The target is a Roadblock/LAMTOR2 domain-containing protein from Labilithrix.

Target sequence: MQERRKQRSGSRDEALRLLLESVLRRSEASSIAVVDEYGLVVGGAGDEHELDILGAVAEPAASGPMSEACEQLTNGTDVLSRAVSTAHGTMFLAALGERVPRMHEAARGIERIFAMTG

Starting minibinder sequence: SPGLLKNLKEDSQRQLDEAKNEEEVKAIKRFIGKGSFLILLYQYQRSDVISKAGKMSEKEFEERLEKVKEEFEKGYGELEVEFREDMREAKKQ

Predicted starting complex, target first:
């Protein structure tokens, strides 16, 4: 029971990692993350410090103009963020950079990945 | 090397492993999220002051560093109070 759940979580984590790495490779961005509603990074690709920044700013960046504090954290680099409704709750697909091609397709991939443990 | 954010993540993971109900999990996650934001902001503001050290007097440098530290400690302290209250309420479940 526990071992099967760990294997499913590991498979989801691996699928998410592979998806995000693939999306990042085609993007004009230095890092990309999936962030939960609390601001915790559930998966990412890129520098660990940048992923921590994405955790902090993903929700604000998706919701409208960011605060001065959030803009300080990104230090003049663009943030792209959109909400993604998943079986595990609302999450945010966020990238530190200028462009993520086919971001809606990436979002659907994330939705499917989080449905895998059904 | 150990840092504020790493310590927060490690301490919070231990608390998550020990959480007994959903309300405790929510409280811990709120603490991690808000704490991470405050720590990142502190690190940025501190680094910003340090990067400008050569353009100010020693007194001004020390005053700006102390102000950044004080604002962080105040915000983080308020967050810790909020967290303890959230956990107290969650344990009533």
């Amino acid at each position: 029971m526990q071992e099967r759940r760990k294997q499913r979580s590991g498979s989801r984590d691996e699928a998410l990692r592979l998806l995000l790495e693939s999306v990042l490779r085609r993007s004009e961005a230095s890092s990309i993350a999936v962030v939960d509603e609390y601001g915790l990074v559930v998966g990412g690709a890129g520098d660990e410090h940048e992923l921590d920044i994405l955790g902090a700013v993903a929700e604000p960046a998706a919701s409208g103009p960011m605060s001065e504090a959030c803009e300080q954290l990104t230090n003049g680099t663009d943030v792209l963020s959109r909400a993604v409704s998943t079986a595990h709750g609302t999450m945010f697909l966020a990238a530190l950079g200028e462009r993520v091609p086919r971001m809606h397709e990436a979002a659907r991939g994330i939705e499917r990945i989080f449905a895998m443990t059904g | 090397s150990p840092g504020l954010l790493k310590n927060l993540k490690e301490d919070s993971q231990r608390q998550l492993d020990e959480a007994k109900n959903e309300e405790e999990v929510k409280a811990i996650k709120r603490f991690i999220g808000k704490g991470s934001f405050l720590i990142l902001l502190y690190q940025y503001q501190r680094s910003d002051v340090i990067s400008k050290a050569g353009k100010m007097s020693e007194k001004e440098f020390e005053e700006r560093l102390e102000k950044v530290k004080e604002e962080f400690e105040k915000g983080y302290g308020e967050l810790e109070v909020e967290f303890r209250e959230d956990m107290r309420e969650a344990k009533k479940q």

All structures and effects on binding described here are computational predictions, not laboratory measurements.

The first variant changes glycine 33 to lysine, phenylalanine 37 to asparagine and leucine 41 to glutamine, all in the binder's second helix. Gly33 grazes the target's Tyr38 and Leu40, Phe37 rests on its Ala56, Ala69, Cys70 and Leu73, and Leu41 meets its Ala69 and Leu73. Should these mutations be made, recognition of the target is predicted to deteriorate sharply. No reliable complex emerges. Polar amides probably suit this hydrophobic patch poorly, although the added lysine may share the blame.

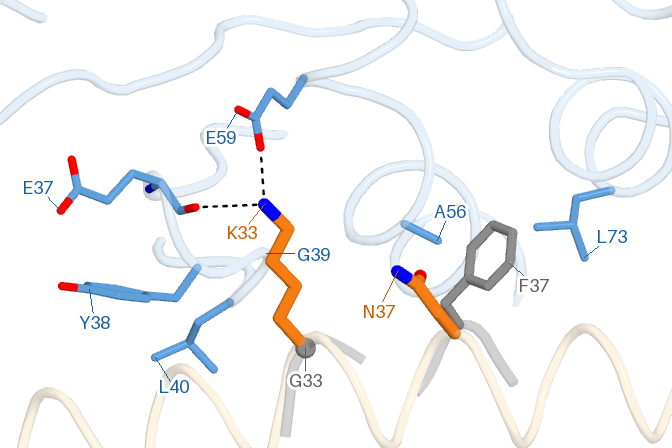
Phenylalanine 37 to asparagine and glycine 33 to lysine near the target's Tyr38, Leu40, Ala56 and Leu73, with old side chains gray, new ones orange and target residues blue. Dashes in these pictures mark polar contacts in a single prediction; some don't hold up in repeat predictions, and the text doesn't count them.

The starting design remains the current lead, and its second helix next receives lysine 26 to asparagine, leucine 40 to lysine and tyrosine 44 to phenylalanine. The original residues lie against the target's Tyr38, its Asp52 and Leu73, and its Gln72 and Asn75, respectively. With these mutations, the complex is expected to form far less readily. The binder's placement becomes uncertain. A charge beside the target's Leu73 could be costly, but the three effects cannot be separated.

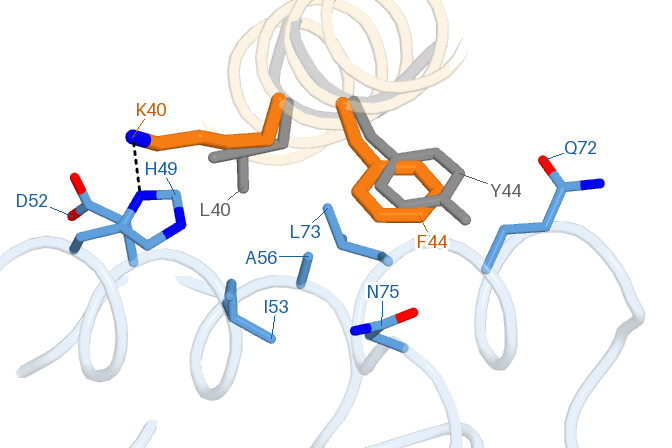
Leucine 40 to lysine and tyrosine 44 to phenylalanine, with the target's Asp52, Gln72, Leu73 and Asn75.

Aspartate 17 to asparagine alters a first-helix residue that has no steady contact with the target. So edited, the binder is predicted to bind about as strongly. The asparagine also stays clear of the interface, which likely explains why the lost charge matters little. The mutation is not kept.

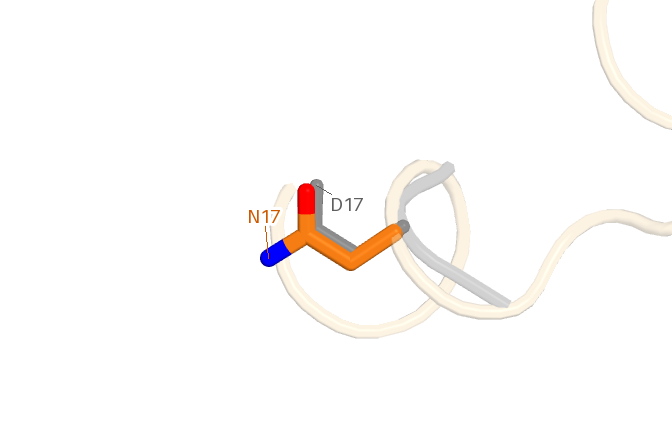
Aspartate 17 to asparagine, with no target residue near enough to draw.

Leucine 41 to phenylalanine enlarges the binder side chain that sits on the target's Ala69 and Leu73. In the predictions, this variant performs far worse than the current lead. The ring retains Ala69 but loses Leu73, while the binder's Tyr44 leaves the target's Asn75 and its Gln45 no longer hydrogen-bonds to the target's Gln72. Hydrophobicity alone is evidently insufficient here, and the rigid ring may unseat this stretch of helix.

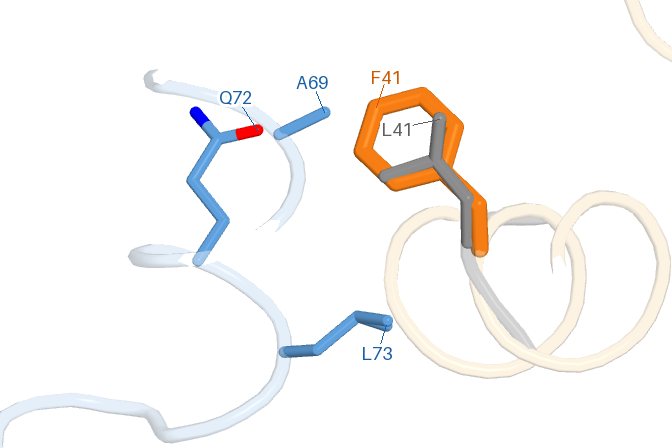
Leucine 41 to phenylalanine beside the target's Ala69, Gln72 and Leu73.

Tyrosine 44 to aspartate replaces the binder ring that lies along the target's Gln72 and Asn75. The modelled interface is plausibly much less stable. The aspartate hydrogen-bonds to Gln72, but the binder's Gln45 loses its own bond to that residue. The binder's Phe37 also parts from the target's Ala69, and its Leu41 from Leu73. A short, charged group apparently cannot replace the broad surface of a ring, even against polar partners.

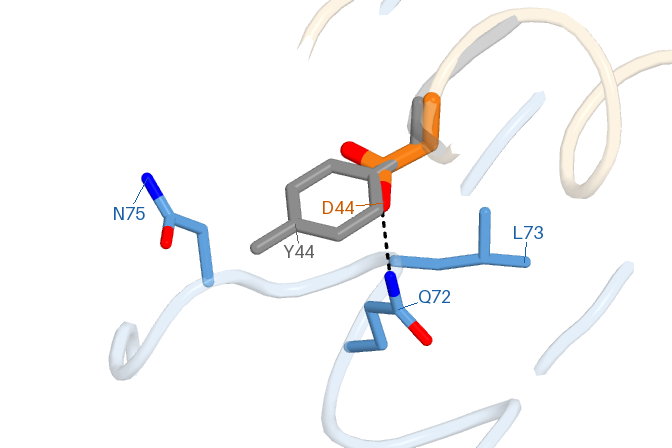
Tyrosine 44 to aspartate, with the target's Gln72, Leu73 and Asn75.

Leucine 4 to glutamate places a charge near the start of the binder's first helix, where the leucine has no lasting target partner. The mutation is computed to be roughly neutral for binding and is not adopted. Glutamate finds no partner either, and presumably remains in solvent.

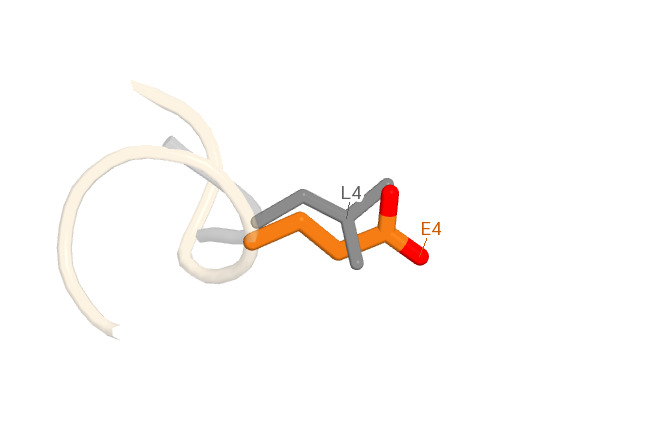
Leucine 4 to glutamate, with no target residue in drawing range.

Another variant combines lysine 9 to glutamine, lysine 29 to aspartate and leucine 41 to asparagine. In the current lead, Lys9 forms a salt bridge from the first helix to the target's Asp52, Lys29 lies across the target's Tyr38 and Leu40, and Leu41 covers its Ala69 and Leu73. Should all three be replaced, predicted recognition deteriorates severely. The model finds no convincing arrangement for the pair. Losing the salt bridge, shortening residue 29 while reversing its charge, and making residue 41 polar could each contribute.

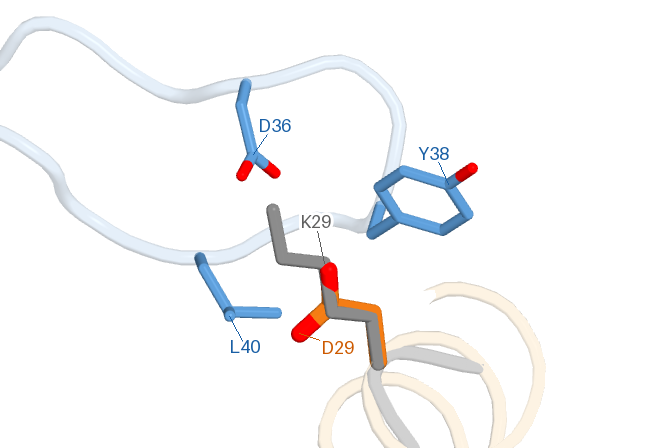
Lysine 29 to aspartate near the target's Asp36, Tyr38 and Leu40, with the variant superimposed on the earlier design's pose.

Isoleucine 28 to valine, in the binder's second helix, accompanies lysine 69 to glutamate and aspartate 86 to asparagine in its third. None of these positions consistently touches the target. The complex is expected to form about as readily as before. The replacements likewise stay out of contact, suggesting tolerance away from the binding face, and the current lead is unchanged.

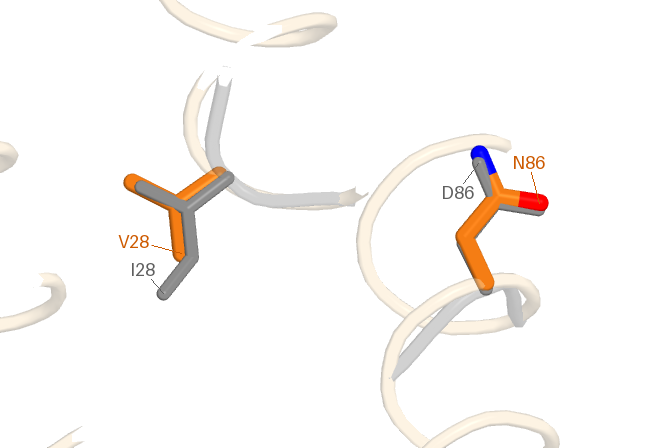
Isoleucine 28 to valine and aspartate 86 to asparagine, with no target residue close enough to show.

Leucine 5 to asparagine, arginine 30 to histidine and tyrosine 44 to phenylalanine come next. The binder's Leu5 leans on the target's Asp52, its Arg30 on Tyr38, and its Tyr44 on Gln72 and Asn75. This binder is predicted to bind less strongly. Asn5 gains a hydrogen bond to Asp52, His30 only brushes Tyr38, and Phe44 keeps the tyrosine's partners. Reduced packing or the missing hydroxyl might outweigh the new bond, but no single cause is isolated.

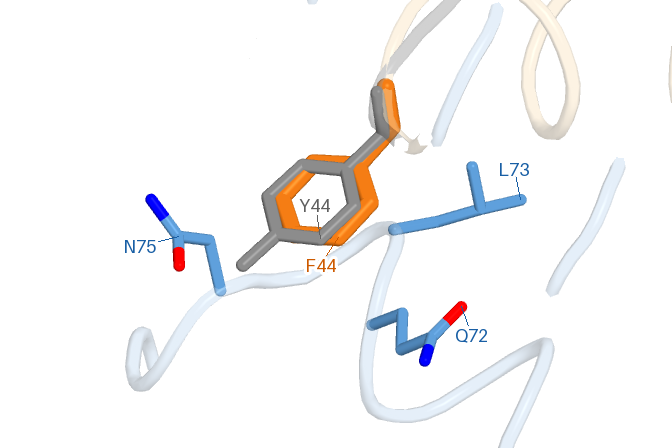
Tyrosine 44 to phenylalanine beside the target's Gln72, Leu73 and Asn75.

Leucine 40 to arginine changes only the binder residue lodged against the target's Asp52 and Leu73. The variant's computed performance is far worse than the current lead's, with no dependable pose. Although Asp52 might seem to invite a positive charge, this result and the earlier lysine variant suggest that the site needs a compact hydrocarbon side chain.

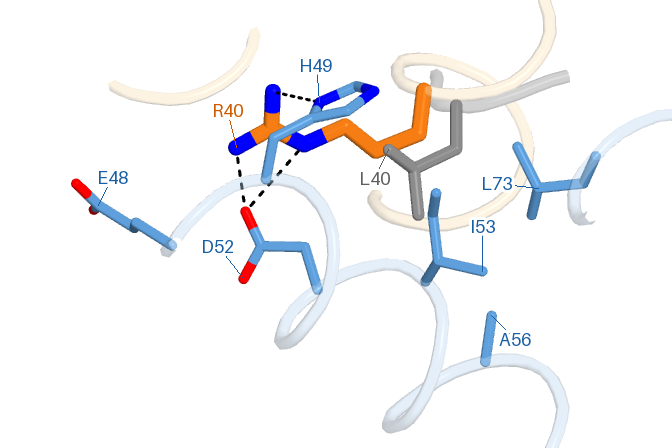
Leucine 40 to arginine among the target's Glu48, His49, Asp52, Ile53, Ala56 and Leu73.

The following variant carries leucine 5 to serine, lysine 29 to arginine and arginine 30 to aspartate. Leu5 ordinarily touches the target's Asp52, Lys29 its Tyr38 and Leu40, and Arg30 its Tyr38. As modelled, the interface is plausibly far less stable, and its geometry cannot be assigned with confidence. Keeping a positive charge at position 29 is not enough in this combination, where both other mutations remove side-chain surface that met the target.

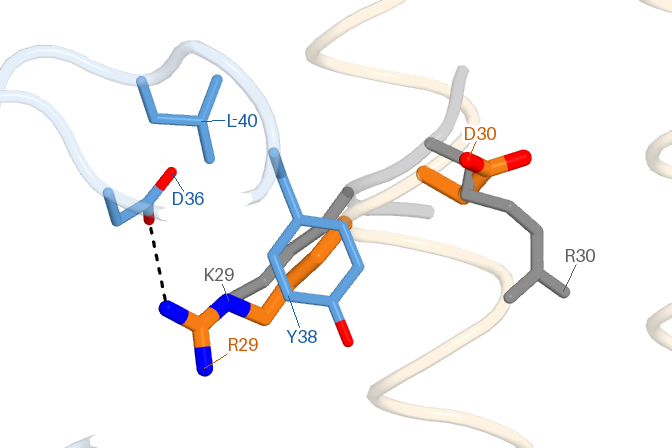
Lysine 29 to arginine and arginine 30 to aspartate near the target's Asp36, Tyr38 and Leu40.

Lysine 29 to tyrosine, made alone, puts a ring where the binder's lysine stretches over the target's Tyr38 and Leu40. The mutation is predicted to hinder binding greatly, leaving no trustworthy complex to inspect. Lysine's slender, flexible chain may fit this target loop in a way a ring cannot, and its charge may also complement the target's nearby Asp36.

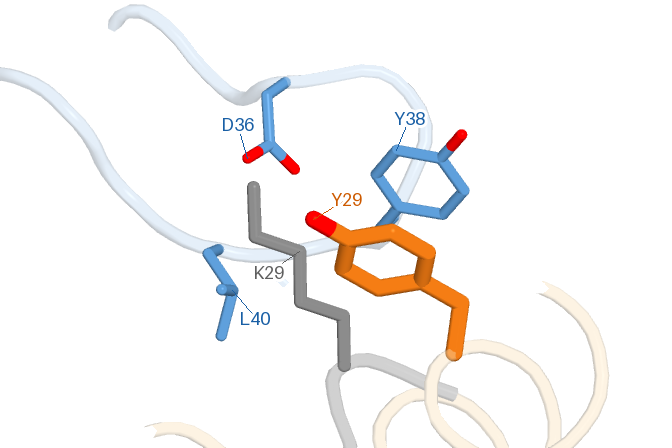
Lysine 29 to tyrosine, with the target's Asp36, Tyr38 and Leu40.

Lysine 9 to aspartate, lysine 29 to phenylalanine and tyrosine 44 to phenylalanine alter the binder's salt bridge to the target's Asp52, its contact with Tyr38 and Leu40, and its contact with Gln72 and Asn75. Should these be introduced together, recognition is expected to deteriorate drastically. The binder has no well-defined position. Asp9 would probably repel the target's Asp52, and a ring at position 29 is again suspect, though their shares are unknown.

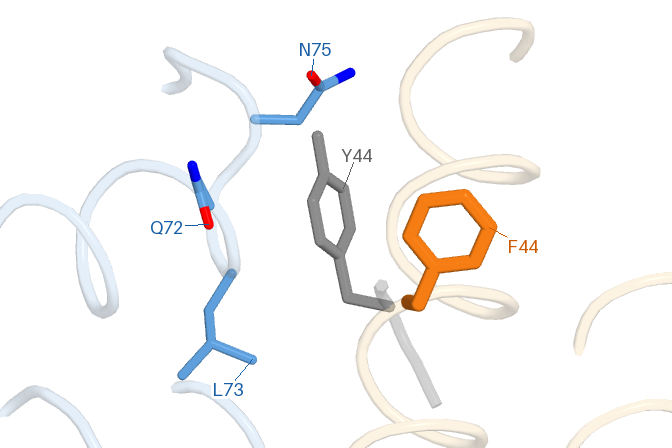
Tyrosine 44 to phenylalanine, shown with the target's Gln72, Leu73 and Asn75.

Serine 36 to isoleucine, in the binder's second helix, is paired with arginine 64 to lysine and tyrosine 76 to phenylalanine in the third. None of the original residues holds a steady target contact. The complex is predicted to form more readily, and this variant becomes the current lead, carrying all three mutations forward. Ile36 lightly touches the target's Leu40 and Asp52, while Lys64 and Phe76 remain out of contact. The binder's own Leu40 now reaches the target's Ile53, and its Leu5 leaves Asp52. Isoleucine may extend the hydrophobic face, but the third-helix mutations could also help by adjusting the fold.

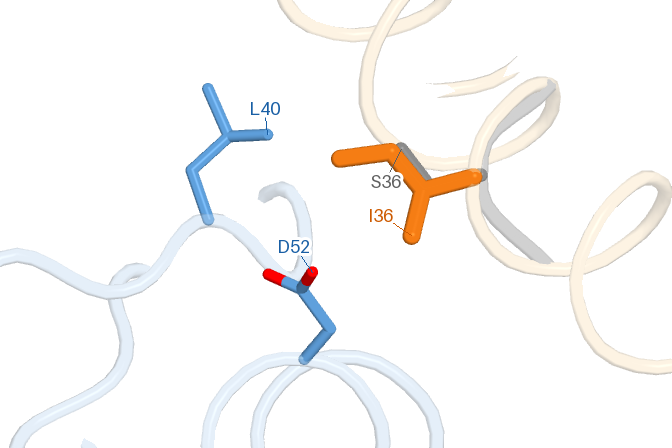
Serine 36 to isoleucine beside the target's Leu40 and Asp52.

On this background, glutamate 82 to glutamine neutralizes a third-helix residue with no regular target partner. The binder is expected to bind about as strongly. Gln82 makes no steady contact either, so the charge seems unimportant to recognition, and the mutation is left behind.

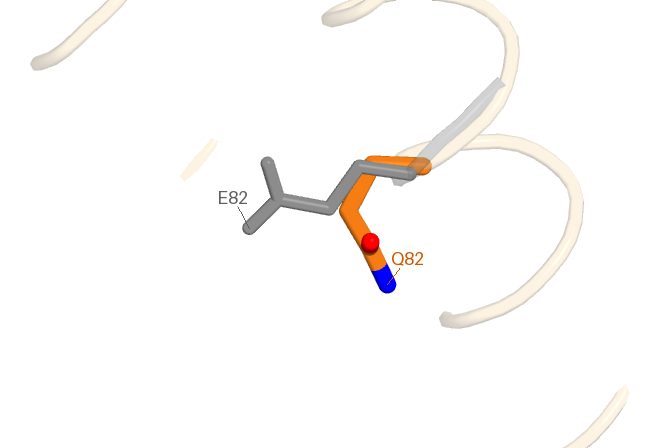
Glutamate 82 to glutamine, with no target residue close enough to appear.

Arginine 30 to methionine, isoleucine 36 to arginine and tyrosine 44 to threonine all fall in the second helix. In the current lead, Arg30 meets the target's Tyr38, Ile36 skims its Leu40 and Asp52, and Tyr44 rests on its Gln72 and Asn75. The variant is computed to perform far worse than the current lead. Met30 keeps Tyr38, and Arg36 hydrogen-bonds to the backbone of the target's Gly39 and Gly55 while pressing against Asp52 and Gly55. However, Thr44 scarcely reaches the target's Gln72 and Leu73, and the binder's Leu40 loses Ile53. As with aspartate at position 44, new hydrogen bonds seem unable to offset lost packing, although Arg36 may itself be disruptive.

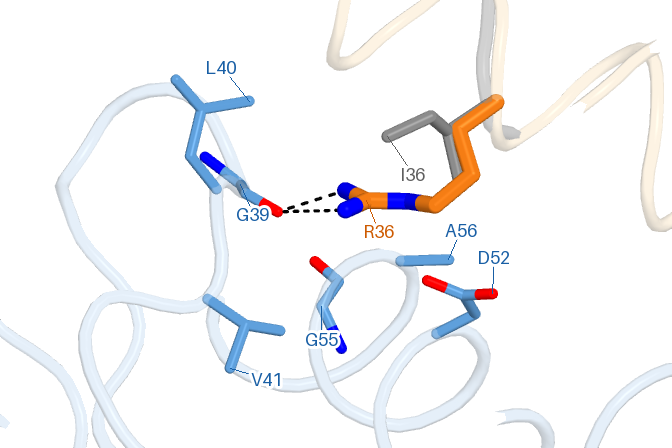
Isoleucine 36 to arginine among the target's Gly39, Leu40, Asp52 and Gly55.

Arginine 30 to tyrosine, isoleucine 32 to serine and phenylalanine 37 to leucine change the binder residues that respectively contact the target's Tyr38, its Leu40, and its patch of Ala56, Ala69, Cys70 and Leu73. The predicted interface is plausibly about as stable as before, and the current lead stands. Tyr30 and Ser32 make only glancing contact with Tyr38 and Leu40, Leu37 retains just Ala56, and the binder's Leu5 returns to the target's Asp52. The contacts do not readily explain this tolerance, though leucine preserves the hydrophobic character that asparagine removes at position 37.

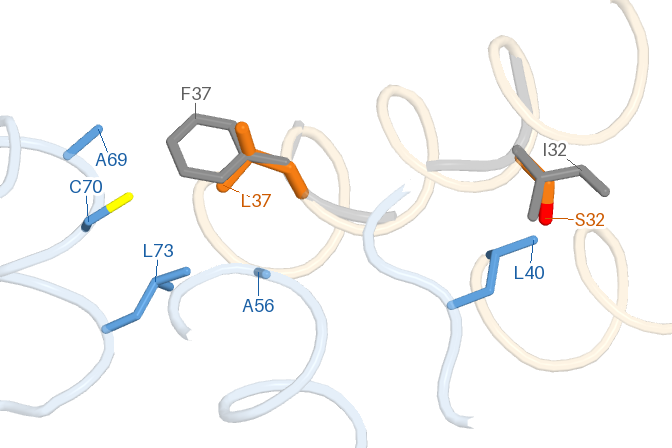
Phenylalanine 37 to leucine and isoleucine 32 to serine, with the target's Leu40, Ala56, Ala69, Cys70 and Leu73.

Isoleucine 32 to leucine shifts the branch point of a binder side chain that sits against the target's Leu40. The mutation is predicted to help binding and is kept. Leu32 has the same partner, so the contacts alone do not account for the gain. Leucine's greater helix propensity or a subtly better fit may be responsible.

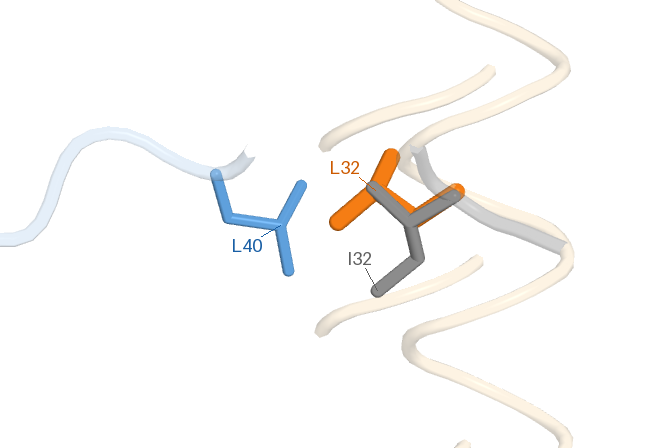
Isoleucine 32 to leucine beside the target's Leu40.

This variant is the best design overall, with a confidently modelled interface and better predicted binding than the starting design. It carries isoleucine 32 to leucine, serine 36 to isoleucine, arginine 64 to lysine and tyrosine 76 to phenylalanine.

Final sequence: SPGLLKNLKEDSQRQLDEAKNEEEVKAIKRFLGKGIFLILLYQYQRSDVISKAGKMSEKEFEEKLEKVKEEFEKGFGELEVEFREDMREAKKQ

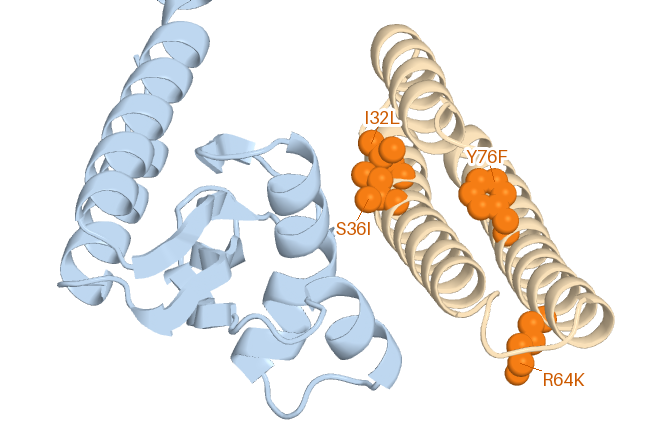
The whole final complex, with the target pale blue, the binder pale orange and side chains that differ from the start shown as orange spheres.

Against this target, the predictions favor a helix with a closely fitted hydrophobic center. Binder position 40 suits leucine, against the target's Asp52, Ile53 and Leu73, and position 41 suits leucine, against Ala69 and Leu73. Phenylalanine at position 37 covers the target's Ala56, Ala69, Cys70 and Leu73, although leucine is tolerated in one combination. At one end of this center, the binder's Tyr44 provides a broad ring for the target's Gln72 and Asn75, and its Gln45 hydrogen-bonds to Gln72.

At the other end, the target's loop bearing Tyr38 and Leu40 is best met by lysine at binder position 29 and leucine at 32, with the binder's Lys26 also resting on Tyr38. Isoleucine at position 36 belongs to an improved variant, though its own contribution is untested. From the first helix, Lys9 forms salt bridges to the target's Glu48 and Asp52 in the final model, and it is replaced only in poorly performing combinations.

The predictions most clearly disfavor arginine at binder position 40, phenylalanine at 41, aspartate at 44 and tyrosine at 29, each tested alone. Combined mutations also argue against polar residues at 37 and 41, and against giving up close packing for a new hydrogen bond.